Scientist: This site mixes greasy side chains with polar groups and acidic residues, so a binder must cover the former without stranding the latter away from water. The target is a DUF1934 domain-containing protein from Eubacteriales.

Its sequence is: MKKDVLINIRGIQSADGASDTTELYTQGVFYRRGQNYYVVYEESETTGFEGCRTTLKVEGLDKVSMIRHGASRSNLVIERGARNVGFYNTVQGDLLIGISASDVDVKMNDDGGSLYFKYSLDINSTHISENEVYVDVKENPNPLQA

The starting minibinder, of 91 residues, is: SDREIVEELKRLMEEFEKADEEEAIKIAKEILALLAGGGEQFKALQKLLVQIYSMYENRIFSFLQLKMAFRVFVKKFVKEFEEEEESGENN

The predicted pose of the binder on its target:
């Protein structure tokens, strides 16, 4: 199963009692491979990530990987009840990024659906922010808008 | 002087926090340049912030995560600098 979709991504980020909300509407592809769902979209100039393709890999009901390809590569794993750690090699040395997910809620089927996750971010074990992400995926009624 | 760098860093951080994304990225680069011109403690902070900035460039961090990370580490650095001045090896 593979479908052209409309994707809405809303993020809420907070630190020190202050918060900020962002929202992105974009088009992409939604597909299932095995038991996993994949939401794929091209980044745009509006997001500041032009030239990158982002894949949200949804595994079961409790794990989402945010995978980016193109100008750069990354893989952030958001898994309910776990702290997932990535080591990022830079010219300046390794940077340790921790993602501690307190909630992952998946309501997806072959027609699309919704995804929510909540996590804290740390850099070298120093807490940076709390993050909530809402993703809605629905069929694109006009997939050939060219 | 070190104090002058810290005061300029504080000013740039205030403007960075208020700015939209396009302007904030320009200010982030000014912060990196300012820190690169300082002694070893400033250069150590600069190296960390360059790593964080590269995470933003590589789409690992959102713009807001970049802002929050800069805020956290600059605030920590300034606090430590001011505590060292207060207790300052008074000999």

Colleague: The structures and the effects on binding are all computed, and none is tested experimentally. Each round compares a binder substitution with the reference, the best design so far.

Scientist: Lys47, in the binder's third helix, rests against target Gln92. Does changing lysine 47 to arginine retain, exceed or fall short of the reference's binding?

Colleague: It is predicted to retain it. Arginine only grazes Gln92, suggesting that this contact matters little. Lysine stays.

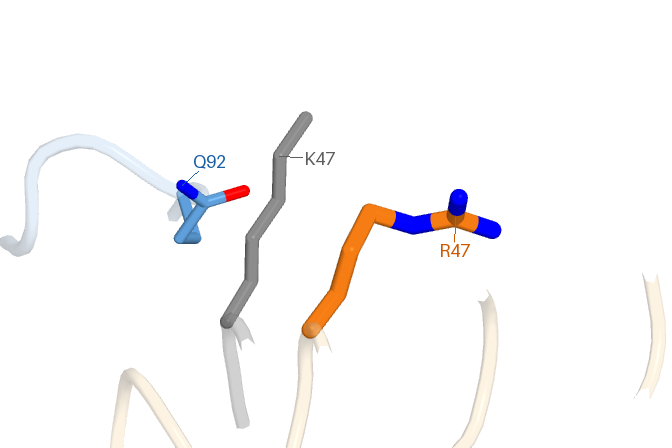
Lysine 47 to arginine beside target Gln92, with the old side chain gray, the new one orange and target residues blue. Each close-up shows one of several predicted models, with close polar atoms joined by dashes; the text counts only contacts that most of the models share.

Scientist: In the same helix, Gln51 lies against target Thr90, Gln92 and Leu95, hydrogen bonding to Thr90 and the Gly93 backbone. Does glutamine 51 to arginine improve binding, or is it a liability?

Colleague: Neither; it is modelled as neutral. Arginine trades those bonds for one to the target's Asp94 backbone, and binder Ser54 settles against target Thr90. The exchange seems even, and glutamine stays.

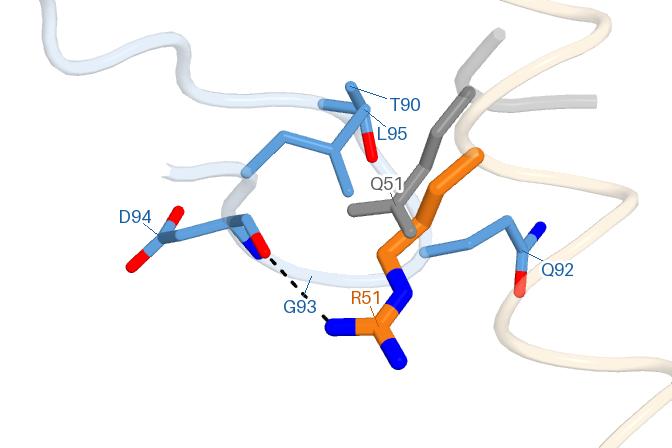
Glutamine 51 to arginine, with target Thr90, Asp94 and Leu95.

Scientist: Would glutamine 51 to glycine, removing that side chain altogether, count as affinity maturation?

Colleague: No, predicted affinity stays flat. Glycine scarcely reaches target Thr90 and Leu95, so glutamine's hydrogen bonds may only repay the cost of shedding water. The reference stands.

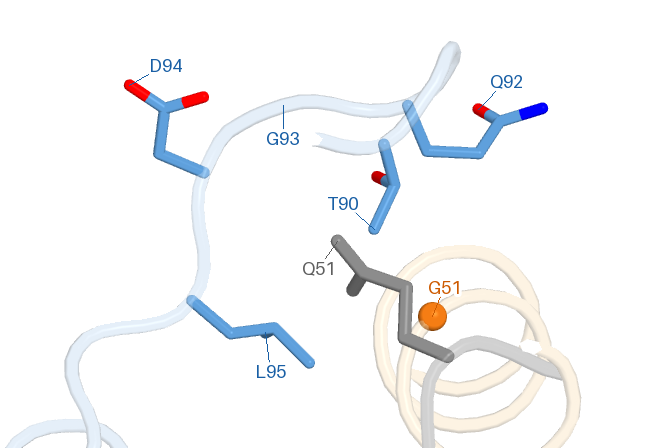
Glutamine 51 to glycine, with target Thr90, Gln92 and Leu95.

Scientist: Ser54, a turn further along, just brushes target Thr90. Does serine 54 to glutamate disrupt association?

Colleague: No, association is predicted to improve, and this becomes the reference. Glutamate lies against Thr90 and hydrogen bonds to the target's Val91 backbone. Its longer reach probably outweighs the loss of contact between binder Met55 and target Ile97.

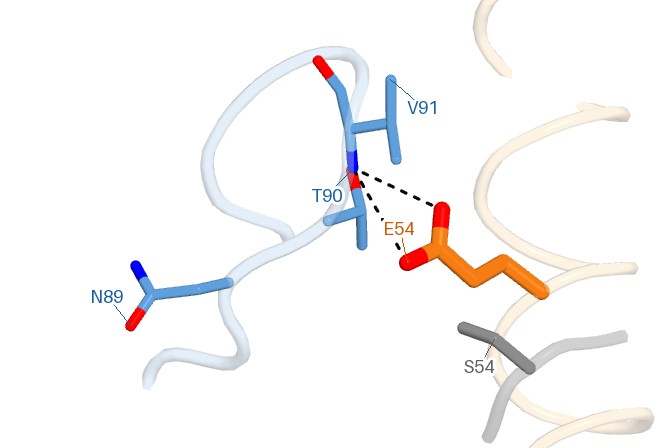
Serine 54 to glutamate, with target Asn89, Thr90 and Val91.

Scientist: Gln65, in the fourth helix, skims target Gln13, Phe49 and Leu121. Tell me whether glutamine 65 to serine improves affinity.

Colleague: No, computed affinity is steady. Binder Ser65 and Ser62 both gain hydrogen bonds to target Gln13, perhaps merely replacing bonds to water. Glutamine stays.

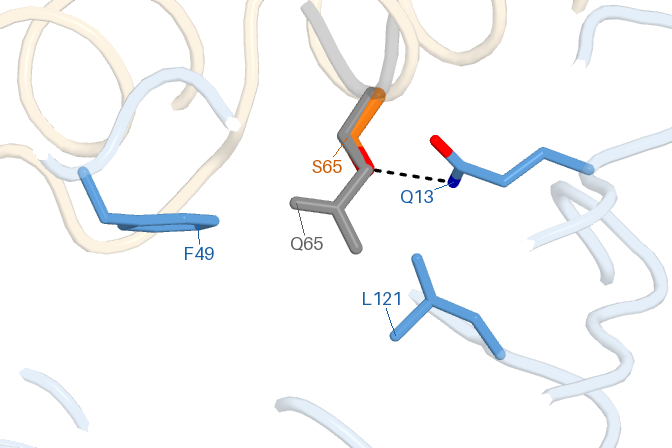
Glutamine 65 to serine, with target Gln13, Phe49 and Leu121.

Scientist: Binder Gln51 still bonds to target Thr90 and Gly93. Does glutamine 51 to alanine match, exceed or fall short of the reference?

Colleague: It matches it in predicted binding and is not adopted. Alanine touches target Thr90 and Leu95, and binder Met55 regains target Ile97. Again the hydrogen bonds look dispensable.

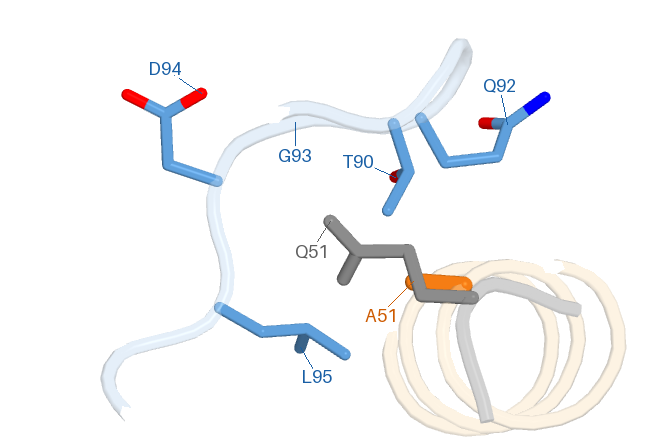
Glutamine 51 to alanine, with target Thr90, Gly93 and Leu95.

Scientist: Ala69, in the fourth helix, sits against target Ile128. Does alanine 69 to glutamate help binding, or is it a liability?

Colleague: It is a large predicted liability, so alanine stays. No reliable bound arrangement emerges, leaving the new contacts unknown. A bigger, charged group probably cannot fit against this hydrophobic patch or afford to lose its water there.

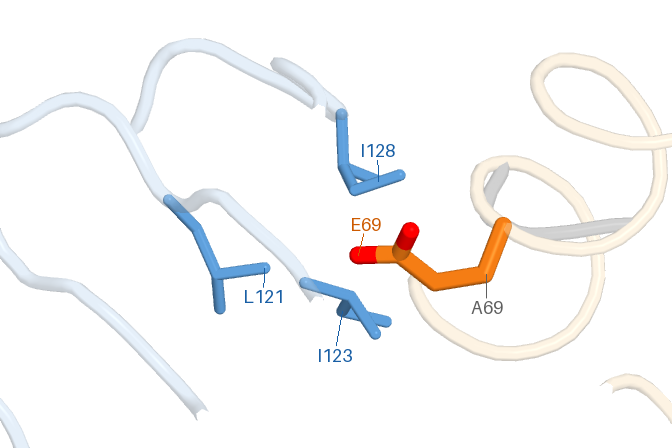
Alanine 69 to glutamate, laid onto the reference's pose, with target Leu121, Ile123 and Ile128.

Scientist: Neighboring Met68 lies along target Gln13, Ser14 and Ala15. Would methionine 68 to arginine mature affinity?

Colleague: No, modelled affinity stays level. Arginine keeps those contacts, hydrogen bonds to Gln13 and forms a salt bridge with target Asp20. The cost of desolvating these groups may cancel the gain. Methionine stays.

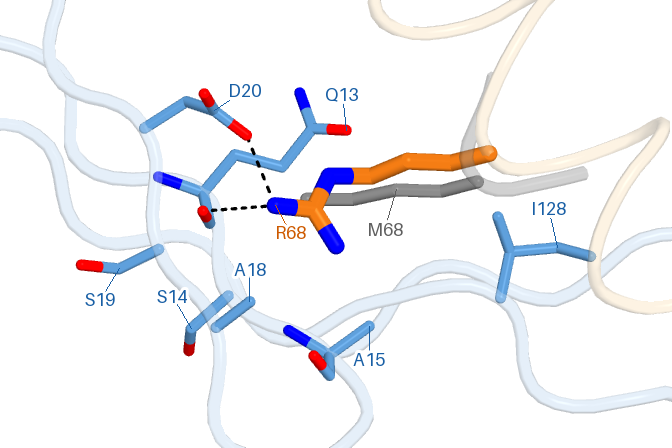
Methionine 68 to arginine, with target Gln13, Ser14, Ala15 and Asp20.

Scientist: Ser62, in the loop between these helices, touches target Phe49. Does serine 62 to threonine disrupt association?

Colleague: No, association is expected to be unaffected. Threonine meets the same ring, and its extra methyl apparently adds little. Serine stays.

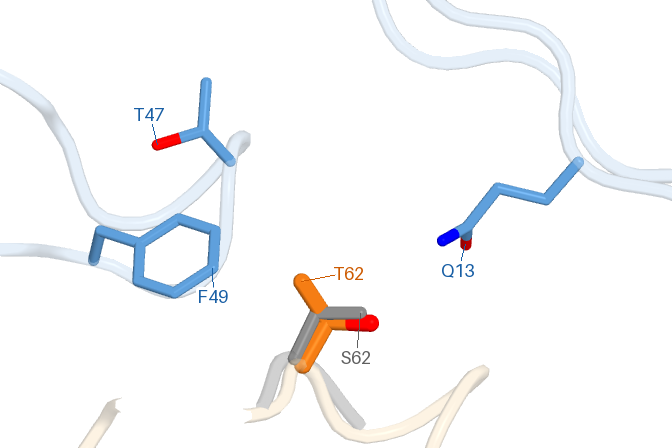
Serine 62 to threonine, with target Gln13, Thr47 and Phe49.

Scientist: Met55, in the third helix, nestles against target Tyr88 and Leu95. Can you say whether methionine 55 to leucine improves affinity?

Colleague: Yes, predicted affinity improves, and leucine is carried forward. Its partners are the same, so the contacts alone don't explain the gain. Being less flexible, leucine may give up less freedom on binding.

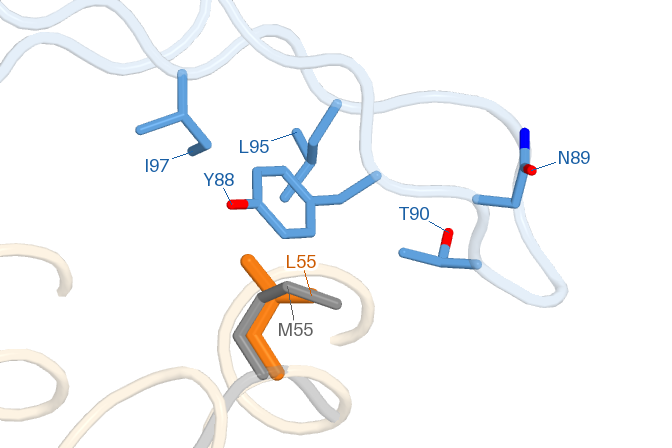
Methionine 55 to leucine, with target Tyr88, Leu95 and Ile97.

Scientist: Phe73, in the fourth helix, covers target Ile123, Thr126 and Ile128. Does phenylalanine 73 to leucine retain, exceed or fall short of the reference's binding?

Colleague: It is predicted to exceed it, and becomes the reference. Leucine keeps Thr126 and Ile128 but gives up Ile123. Meanwhile binder Met68 reaches target Ser129, and binder Arg71 touches target Asp16 and bonds to the Ala15 backbone. The smaller side chain may let the helix seat better.

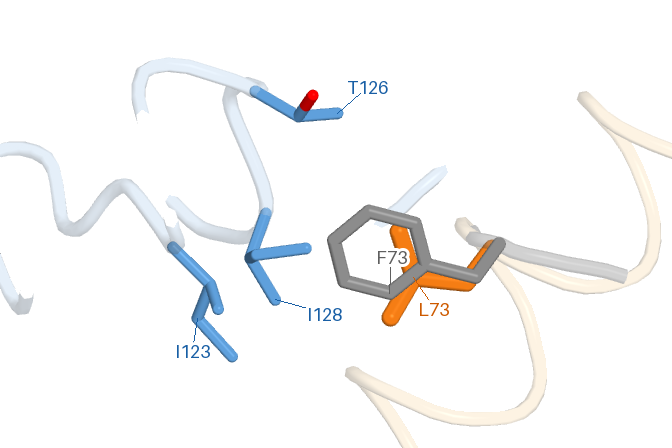
Phenylalanine 73 to leucine, with target Ile123, Thr126 and Ile128.

Scientist: Lys76, a turn onward, hydrogen bonds to target Thr126. Is lysine 76 to tyrosine an improvement or a liability?

Colleague: Neither, by the predictions. Tyrosine leans on Thr126 instead of bonding to it, apparently an equal trade. Lysine stays.

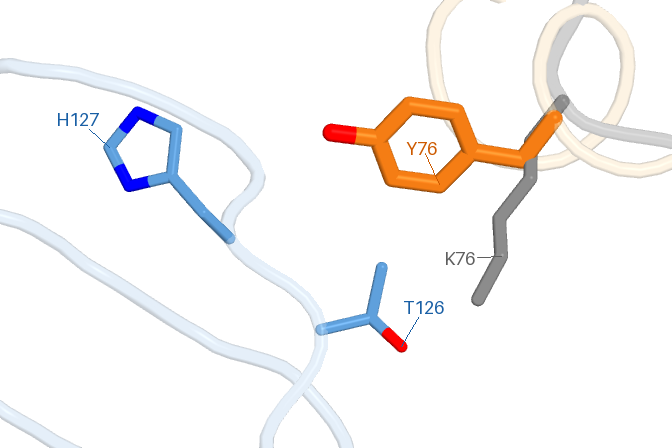
Lysine 76 to tyrosine, with target Thr126 and His127.

Scientist: Adjacent Lys75 rests on target Asp16 in a salt bridge. Would lysine 75 to glutamate be an affinity-maturing substitution?

Colleague: No, it erodes predicted affinity, so lysine stays. Glutamate puts negative charge beside Asp16, probably turning attraction into repulsion. Binder Met68 and Arg71 lose their packing against target Ser129 and Asp16, respectively, and the binder's loop rearranges its contacts around target Ser72.

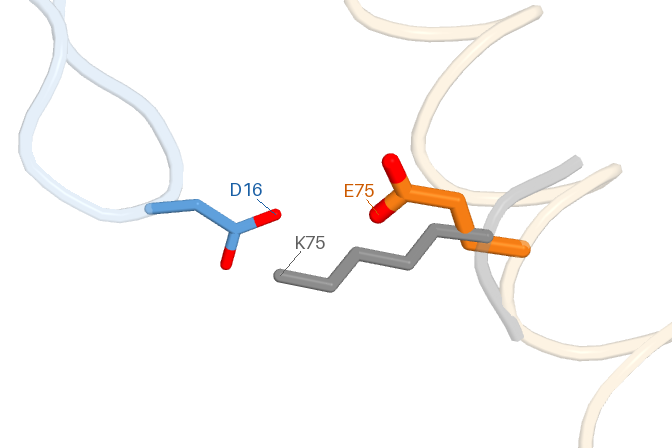
Lysine 75 to glutamate, with target Asp16.

Scientist: In that loop, Arg59 hydrogen bonds to the backbone of target Glu50, while its own backbone bonds to target Ser72. Does arginine 59 to lysine disrupt association?

Colleague: No, modelled association is unchanged. Lysine loses Glu50 but touches target Ala71 and keeps the Ser72 bond, so arginine's tip seems inessential. The reference stands.

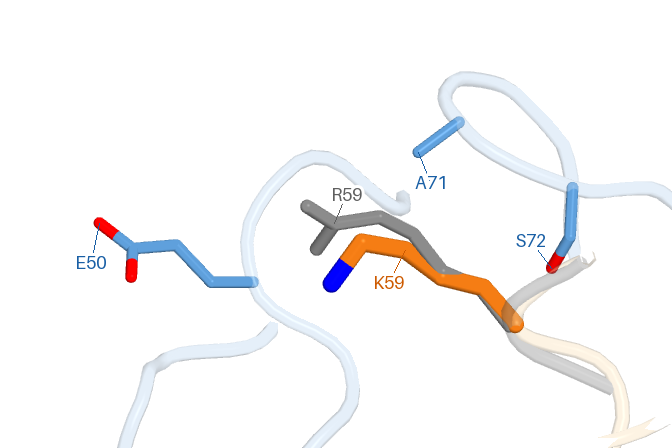
Arginine 59 to lysine, with target Glu50, Ala71 and Ser72.

Scientist: Leu48, in the third helix, hardly reaches target Leu95, Ile123 and Asn124. Tell me whether leucine 48 to tyrosine improves affinity.

Colleague: No, computed affinity drops, and leucine stays. Tyrosine presses on all three and bonds to the Ile123 backbone, while binder Lys76 loses its bond to target Thr126. Losing that bond is tolerated with tyrosine at 76, so crowding by the new ring seems a likelier cause.

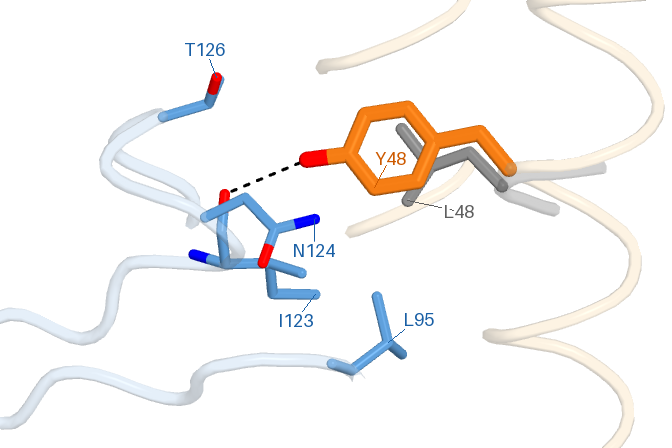
Leucine 48 to tyrosine, with target Leu95, Ile123, Asn124 and Thr126.

Scientist: Binder Lys47 still rests on target Gln92. In the present reference, does lysine 47 to arginine preserve, raise or lower binding?

Colleague: It is predicted to preserve it. Arginine again makes only glancing contact with Gln92, which suggests a peripheral position. Lysine stays.

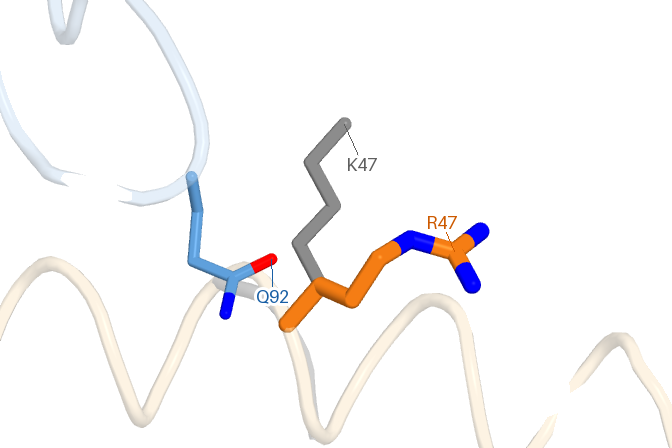
Lysine 47 to arginine, with target Gln92.

Scientist: Which design is best overall?

Colleague: The one combining serine 54 to glutamate, methionine 55 to leucine and phenylalanine 73 to leucine. It is predicted to bind far better than the start, with a confidently modelled interface.

Its sequence is: SDREIVEELKRLMEEFEKADEEEAIKIAKEILALLAGGGEQFKALQKLLVQIYELYENRIFSFLQLKMAFRVLVKKFVKEFEEEEESGENN

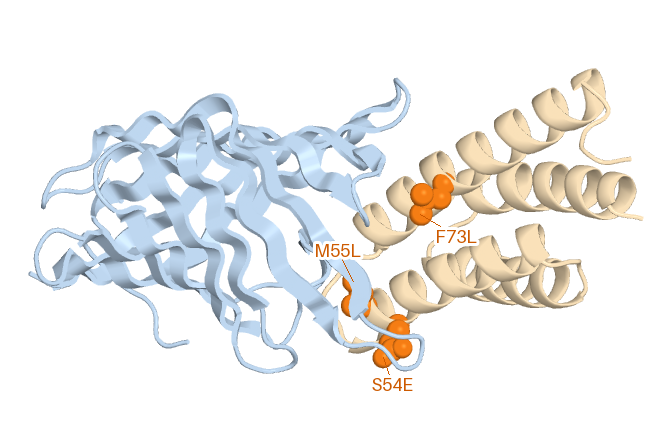
The final complex, with the target pale blue, the binder pale orange and the side chains that differ from the start as orange spheres.

Scientist: What does this target want from a binder?

Colleague: The predictions favor compact hydrophobic side chains over its greasy patches: Leu55 against target Tyr88 and Leu95, and Ala69 and Leu73 against target Ile128. Binder Ile52, Ile60, Phe61 and Val72 complete that surface, though no round varies them. Among polar contacts, the predictions favor glutamate at 54, which reaches the target's Val91 backbone, and a positive side chain at 75, facing target Asp16.

Binder positions 47, 51, 59, 62, 65, 68 and 76 tolerate the alternatives tried, and extra hydrogen bonds alone do not ensure better predicted binding. The choices to avoid, by these predictions, are a bulky ring at 48, an acid at 75 and, above all, a larger, charged residue at 69.